User: What chemical problem does this site on the CENP-V/GFA domain-containing protein from leotiomyceta pose for a nanobody?

The target sequence is MSEGGCFCGKVRYSISGEPVTTALCHCLDCRKISGSTYSTNMLVKEDDFKVLSGNAKTISKTADSNKTITSHFCGDCGSTMWRDGPTFPGLKILKVGTLDDVDALAKAKPTVELFAPTRVEWVNEIPGAAQKQTMS

The starting nanobody is QVQLVESGGGLVQAGDSLRLSCAASGRTDSVFIMGWFRQAPGKERERVASINIVTGGTDYADSVKGRFTISRDNAKRTLYLQMNTLKPEDTAVYYCAALDTLFNRYWGQGTQVTVSS

Expert: The site mixes strands and loops, with greasy side chains beside lysines and exposed backbone. A binder has to cover the nonpolar surface without leaving polar groups buried and unpaired. All structures and binding outcomes here come from computation, not measurement. Numbering is sequential along each chain, with no antibody scheme.

User: The first step is F32W, in CDR1. What happens?

Expert: It ranks far worse. The binder's Phe32 nestles among the target's Val20, Leu43, Phe88 and Leu91, whereas the tryptophan variant has no reliable docking arrangement. The larger ring probably overfills this hydrophobic patch.

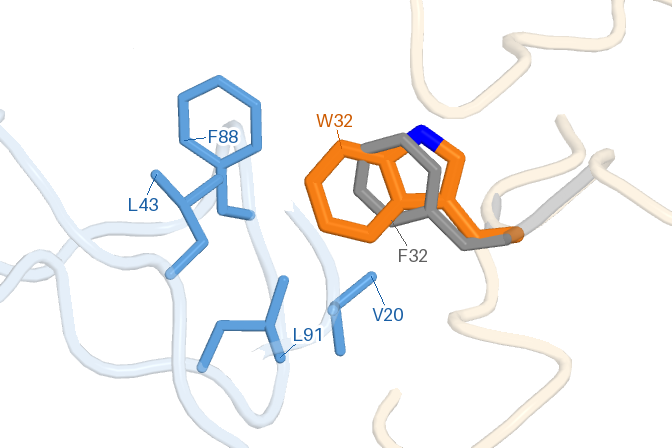
F32W beside Val20, Leu43, Phe88 and Leu91, with the old side chain gray, the new one orange and target residues blue. In every panel, a dashed line is a polar contact in that particular model; the discussion ignores those that don't recur across predictions.

User: What about T55N, in CDR2?

Expert: Predicted affinity increases, and this becomes the parent sequence. Threonine rests against the target's Lys45, while asparagine instead hydrogen-bonds to the backbone of its Gly90. That polar pairing may be what helps in this setting.

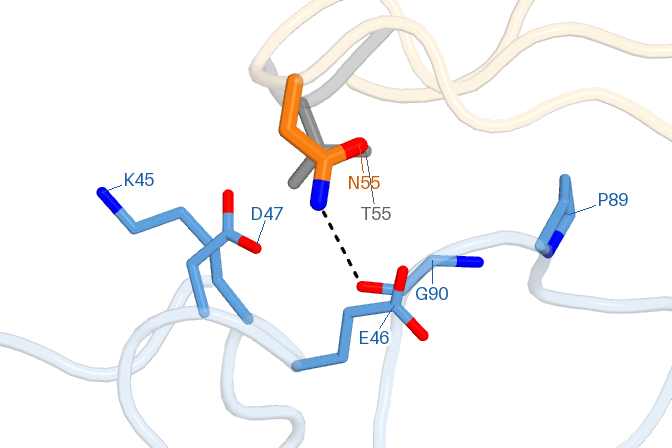
T55N near the target's Lys45, Pro89 and Gly90.

User: And T101I, in CDR3?

Expert: It is a poorer predicted binder. Both residues touch the target's Thr21 and hydrogen-bond to it through their own backbone, but isoleucine loses the contact with its Val20. The smaller threonine seems to fit better.

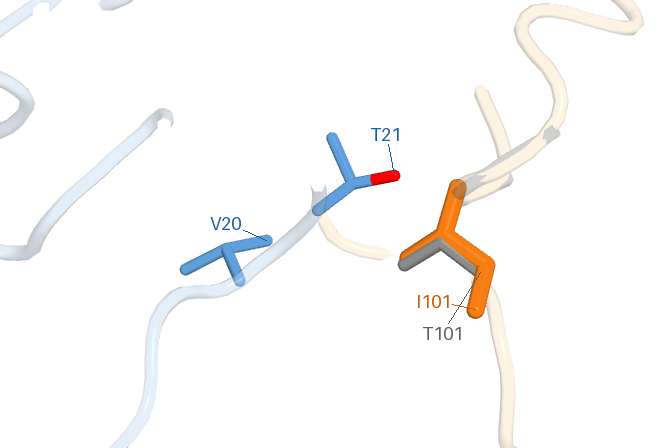
T101I beside the target's Val20 and Thr21.

User: How does L99P, also in CDR3, fare?

Expert: It ranks far worse, and no trustworthy complex emerges. Leucine only grazes the target's Phe88 and Ser136, so lost contact explains little. Proline restricts the backbone and removes its amide hydrogen, which may distort CDR3.

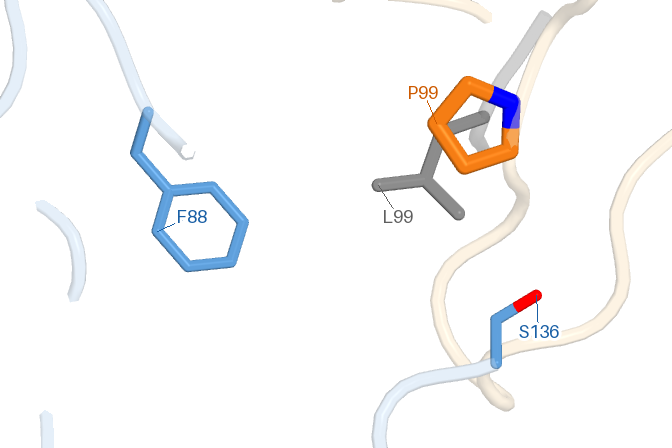
L99P overlaid on the earlier design's pose, near the target's Phe88 and Ser136.

User: What does N104Y do in that loop?

Expert: The replacement is computed to be unfavorable. Asparagine hydrogen-bonds to the target's Lys132, while tyrosine merely leans against it, and the binder's Arg105 loses its bond to the target's Ser136. A small polar partner apparently suits this lysine better.

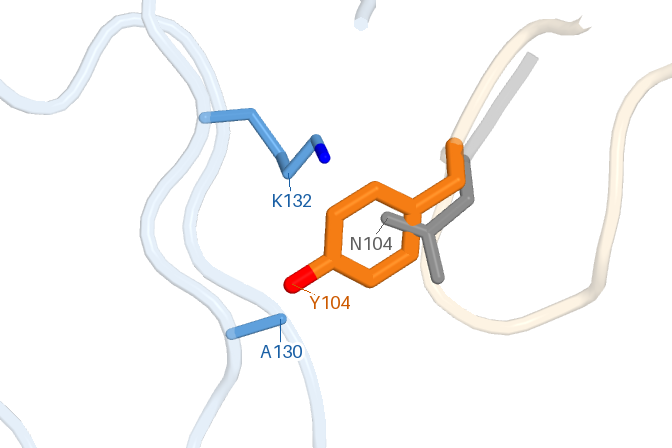
N104Y near the target's Ala130 and Lys132.

User: Back in CDR2, what about N52T?

Expert: It is predicted to boost binding and joins the parent sequence. Threonine keeps the hydrogen bond to the target's Pro89 backbone and adds contact with its Leu91, plausibly a useful nonpolar gain. The binder's Ile33 shifts from Pro89 to the target's Phe88, and the binder's Asp59 reaches Pro89. The improvement comes despite loss of the Arg105 bond to Ser136.

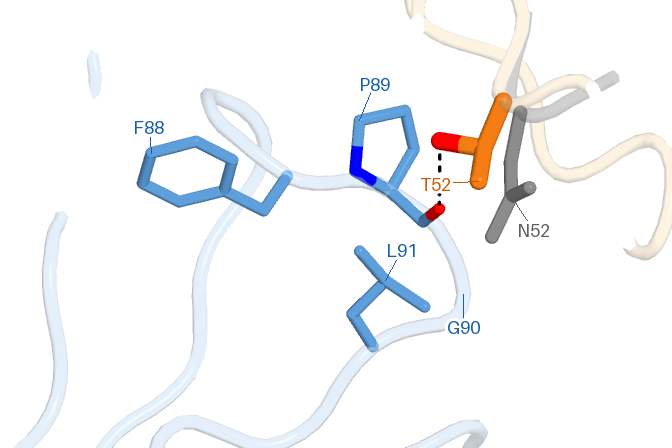
N52T beside the target's Phe88, Pro89, Gly90 and Leu91.

User: And D59L, further along CDR2?

Expert: Predicted affinity decreases. Aspartate touches the target's Pro86 and Pro89, leucine only Pro86, and the binder's Phe103 loses touch with the target's Thr21. Removing a negative charge near the target's Lys67 may also cost something.

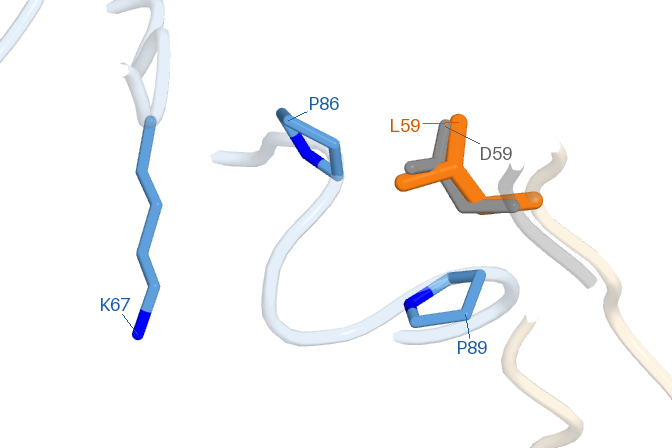
D59L near the target's Lys67, Pro86 and Pro89.

User: What comes of F103I, in CDR3?

Expert: This step ranks worse. Phenylalanine spans the target's Thr21, Phe88, Val112, Leu114, Lys132 and Met135. Isoleucine gives up Thr21, Phe88 and Met135 while gaining Ser136, and the binder's Thr101 also packs less against Thr21. Branching close to the backbone may be an awkward shape here.

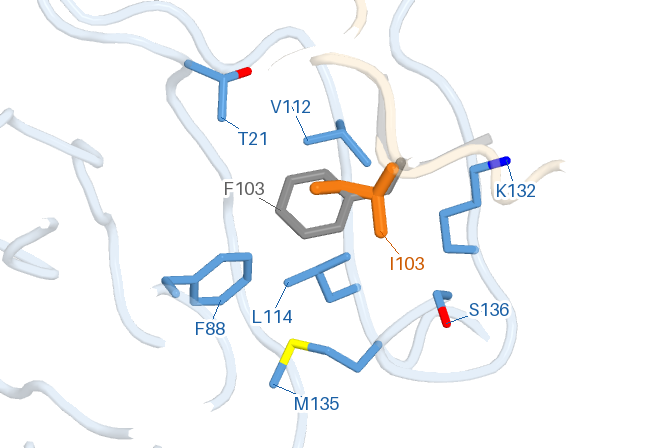
F103I among the target's Phe88, Val112, Leu114, Lys132 and Met135.

User: How about D59P?

Expert: It is a much poorer predicted binder. Proline still touches the target's Pro86 and Pro89, and the binder's Thr52 and Asn55 even gain contacts, so packing does not explain the drop. Lost charge and a constrained backbone are possible causes.

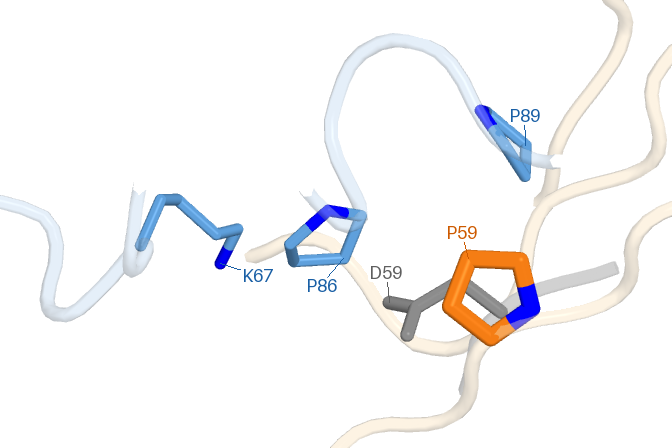
D59P near the target's Lys67, Pro86 and Pro89.

User: What if I33M in CDR1 comes with S50V and T58I in CDR2?

Expert: The combination ranks better, and all three enter the parent sequence. Methionine keeps isoleucine's contact with the target's Phe88. Valine settles against the target's Pro89, which serine only brushed, while position 58 stays marginal. The binder's framework Arg47 gains hydrogen bonds to the target's backbone at Pro86 and Thr87, though Phe103 loses its Thr21 contact. Fuller coverage of this target loop may help, but no single replacement can take the credit.

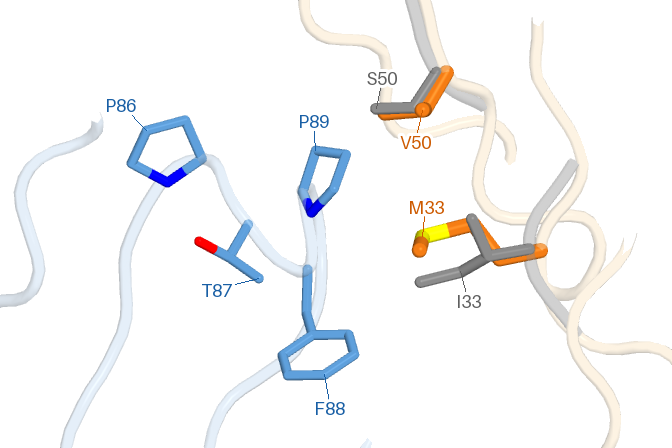
I33M and S50V beside the target's Pro86, Thr87, Phe88 and Pro89.

User: What does F103N do?

Expert: It is predicted to diminish binding sharply. Phenylalanine's contacts with the target's Phe88, Val112, Leu114, Lys132 and Met135 give way to a complex that cannot be modelled with confidence. A small polar amide is probably ill suited to this largely greasy surface.

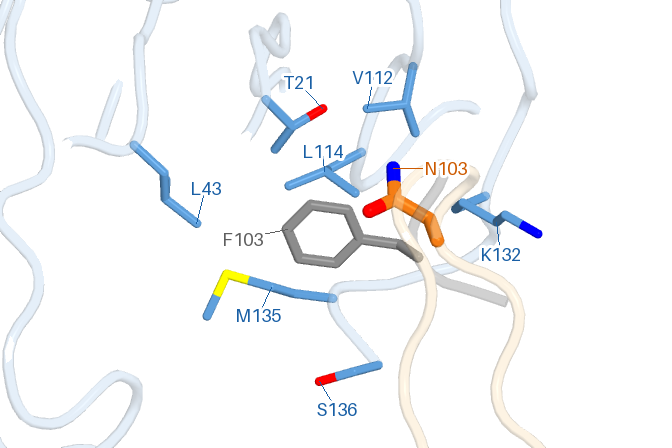
F103N overlaid on the earlier design's pose, near the target's Val112, Leu114 and Met135.

User: And F103L?

Expert: Predicted affinity is about unchanged, so phenylalanine stays. Leucine retains only the target's Val112 and Leu114, and the binder's Thr101 packs less against Thr21. However, the backbone of the binder's Leu102 gains a hydrogen bond to the target's Lys132, perhaps compensating. Taken together, these variants suggest that a well-shaped hydrophobe matters more than aromaticity.

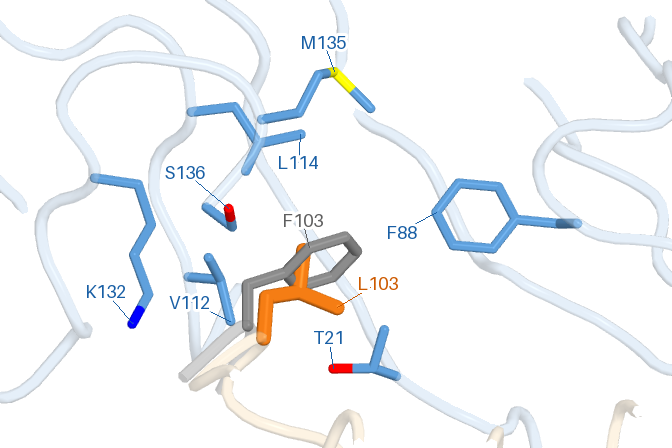
F103L among the target's Phe88, Val112, Leu114 and Lys132.

User: What about D59V together with L99E and L102W in CDR3?

Expert: The set is computed to be unfavorable. In the current parent sequence, Asp59 forms a salt bridge with the target's Lys67. Valine loses it while still touching both prolines, and the binder's Arg47 loses its bond to Thr87. Glutamate gains a hydrogen bond to the target's Ser136, and tryptophan extends leucine's contact with the target's Thr111 to Ala130. The lost charge pair would fit the other results at position 59, but this step cannot isolate it.

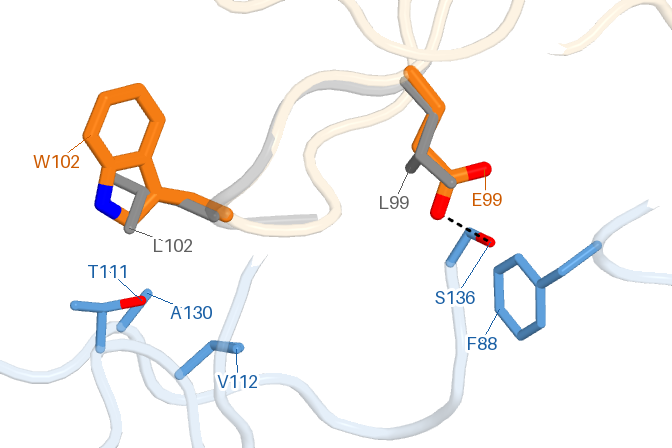
L102W and L99E near the target's Phe88, Thr111, Ala130 and Ser136.

User: How does T52I compare?

Expert: It ranks about level, and threonine is kept. Isoleucine gives up the hydrogen bond to the target's Pro89 backbone but lies against its Phe88, Pro89 and Leu91. Extra nonpolar contact seems to offset the missing bond.

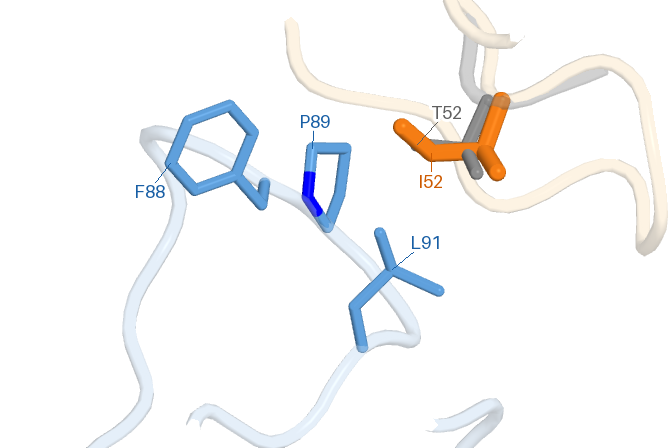
T52I beside the target's Phe88, Pro89 and Leu91.

User: What happens with F32L?

Expert: Predicted affinity decreases. Leucine holds the target's Val20 but no longer reaches its Leu43, Phe88 or Leu91. Elsewhere, the binder's Met33 gains contact with Pro89, while its Thr101 loses Val20 and its Arg47 loses the Thr87 bond. With tryptophan also unfavorable, the patch appears sized for phenylalanine.

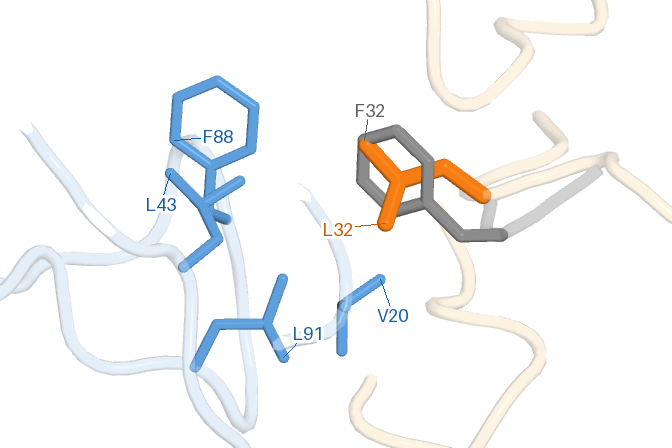
F32L beside the target's Val20, Leu43, Phe88 and Leu91.

User: And the reversal N55T?

Expert: It is a comparable predicted binder, so asparagine remains. Threonine loses the backbone hydrogen bond to the target's Gly90 but still touches that residue and regains its Lys45. Asparagine's earlier advantage therefore seems to depend on the surrounding sequence.

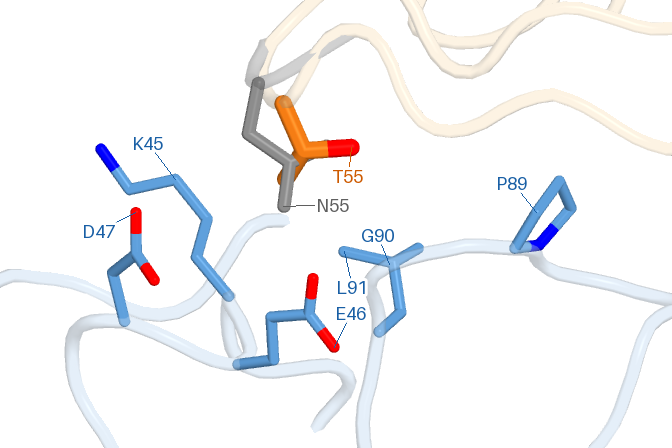
N55T near the target's Lys45, Pro89 and Gly90.

User: Which design is best overall?

Expert: The one carrying I33M, S50V, N52T, T55N and T58I. It ranks far better than the start, and its interface is modelled with confidence.

Its sequence is QVQLVESGGGLVQAGDSLRLSCAASGRTDSVFMMGWFRQAPGKERERVAVITIVNGGIDYADSVKGRFTISRDNAKRTLYLQMNTLKPEDTAVYYCAALDTLFNRYWGQGTQVTVSS

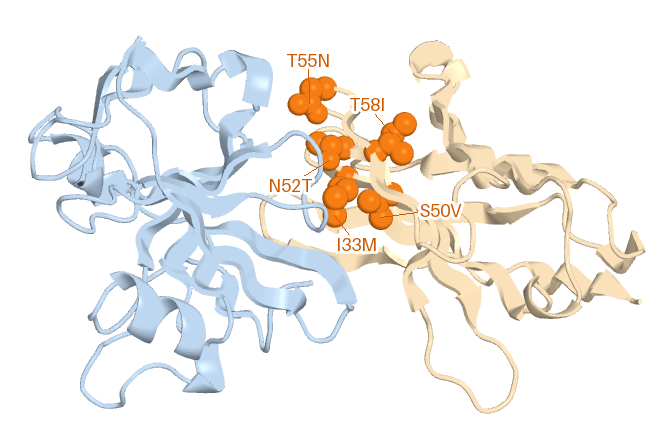
The whole final complex, with the target pale blue, the binder pale orange and side chains that differ from the start as orange spheres.

User: What does this target want from a binder?

Expert: The predictions favor two hydrophobic anchors on either side of the target's Phe88. Binder position 32 prefers phenylalanine, against the target's Val20, Leu43 and Leu91. Position 103 takes phenylalanine or leucine, against its Val112 and Leu114.

Along the target's loop from Pro86 to Gly90, the favored binder has Met33 and Val50, tested only as part of a group, and Arg47 bonding to the backbone. Threonine or isoleucine serves at 52, and asparagine or threonine at 55. Around the anchors, the predictions favor the binder's Asp59 opposite Lys67, Thr101 beside Val20 and Thr21, and Asn104 bonding to Lys132.

They disfavor a larger or smaller residue at 32, isoleucine or asparagine at 103, proline at 59 or 99, and greasier or bulkier substitutes for the polar residues at 59, 101 and 104.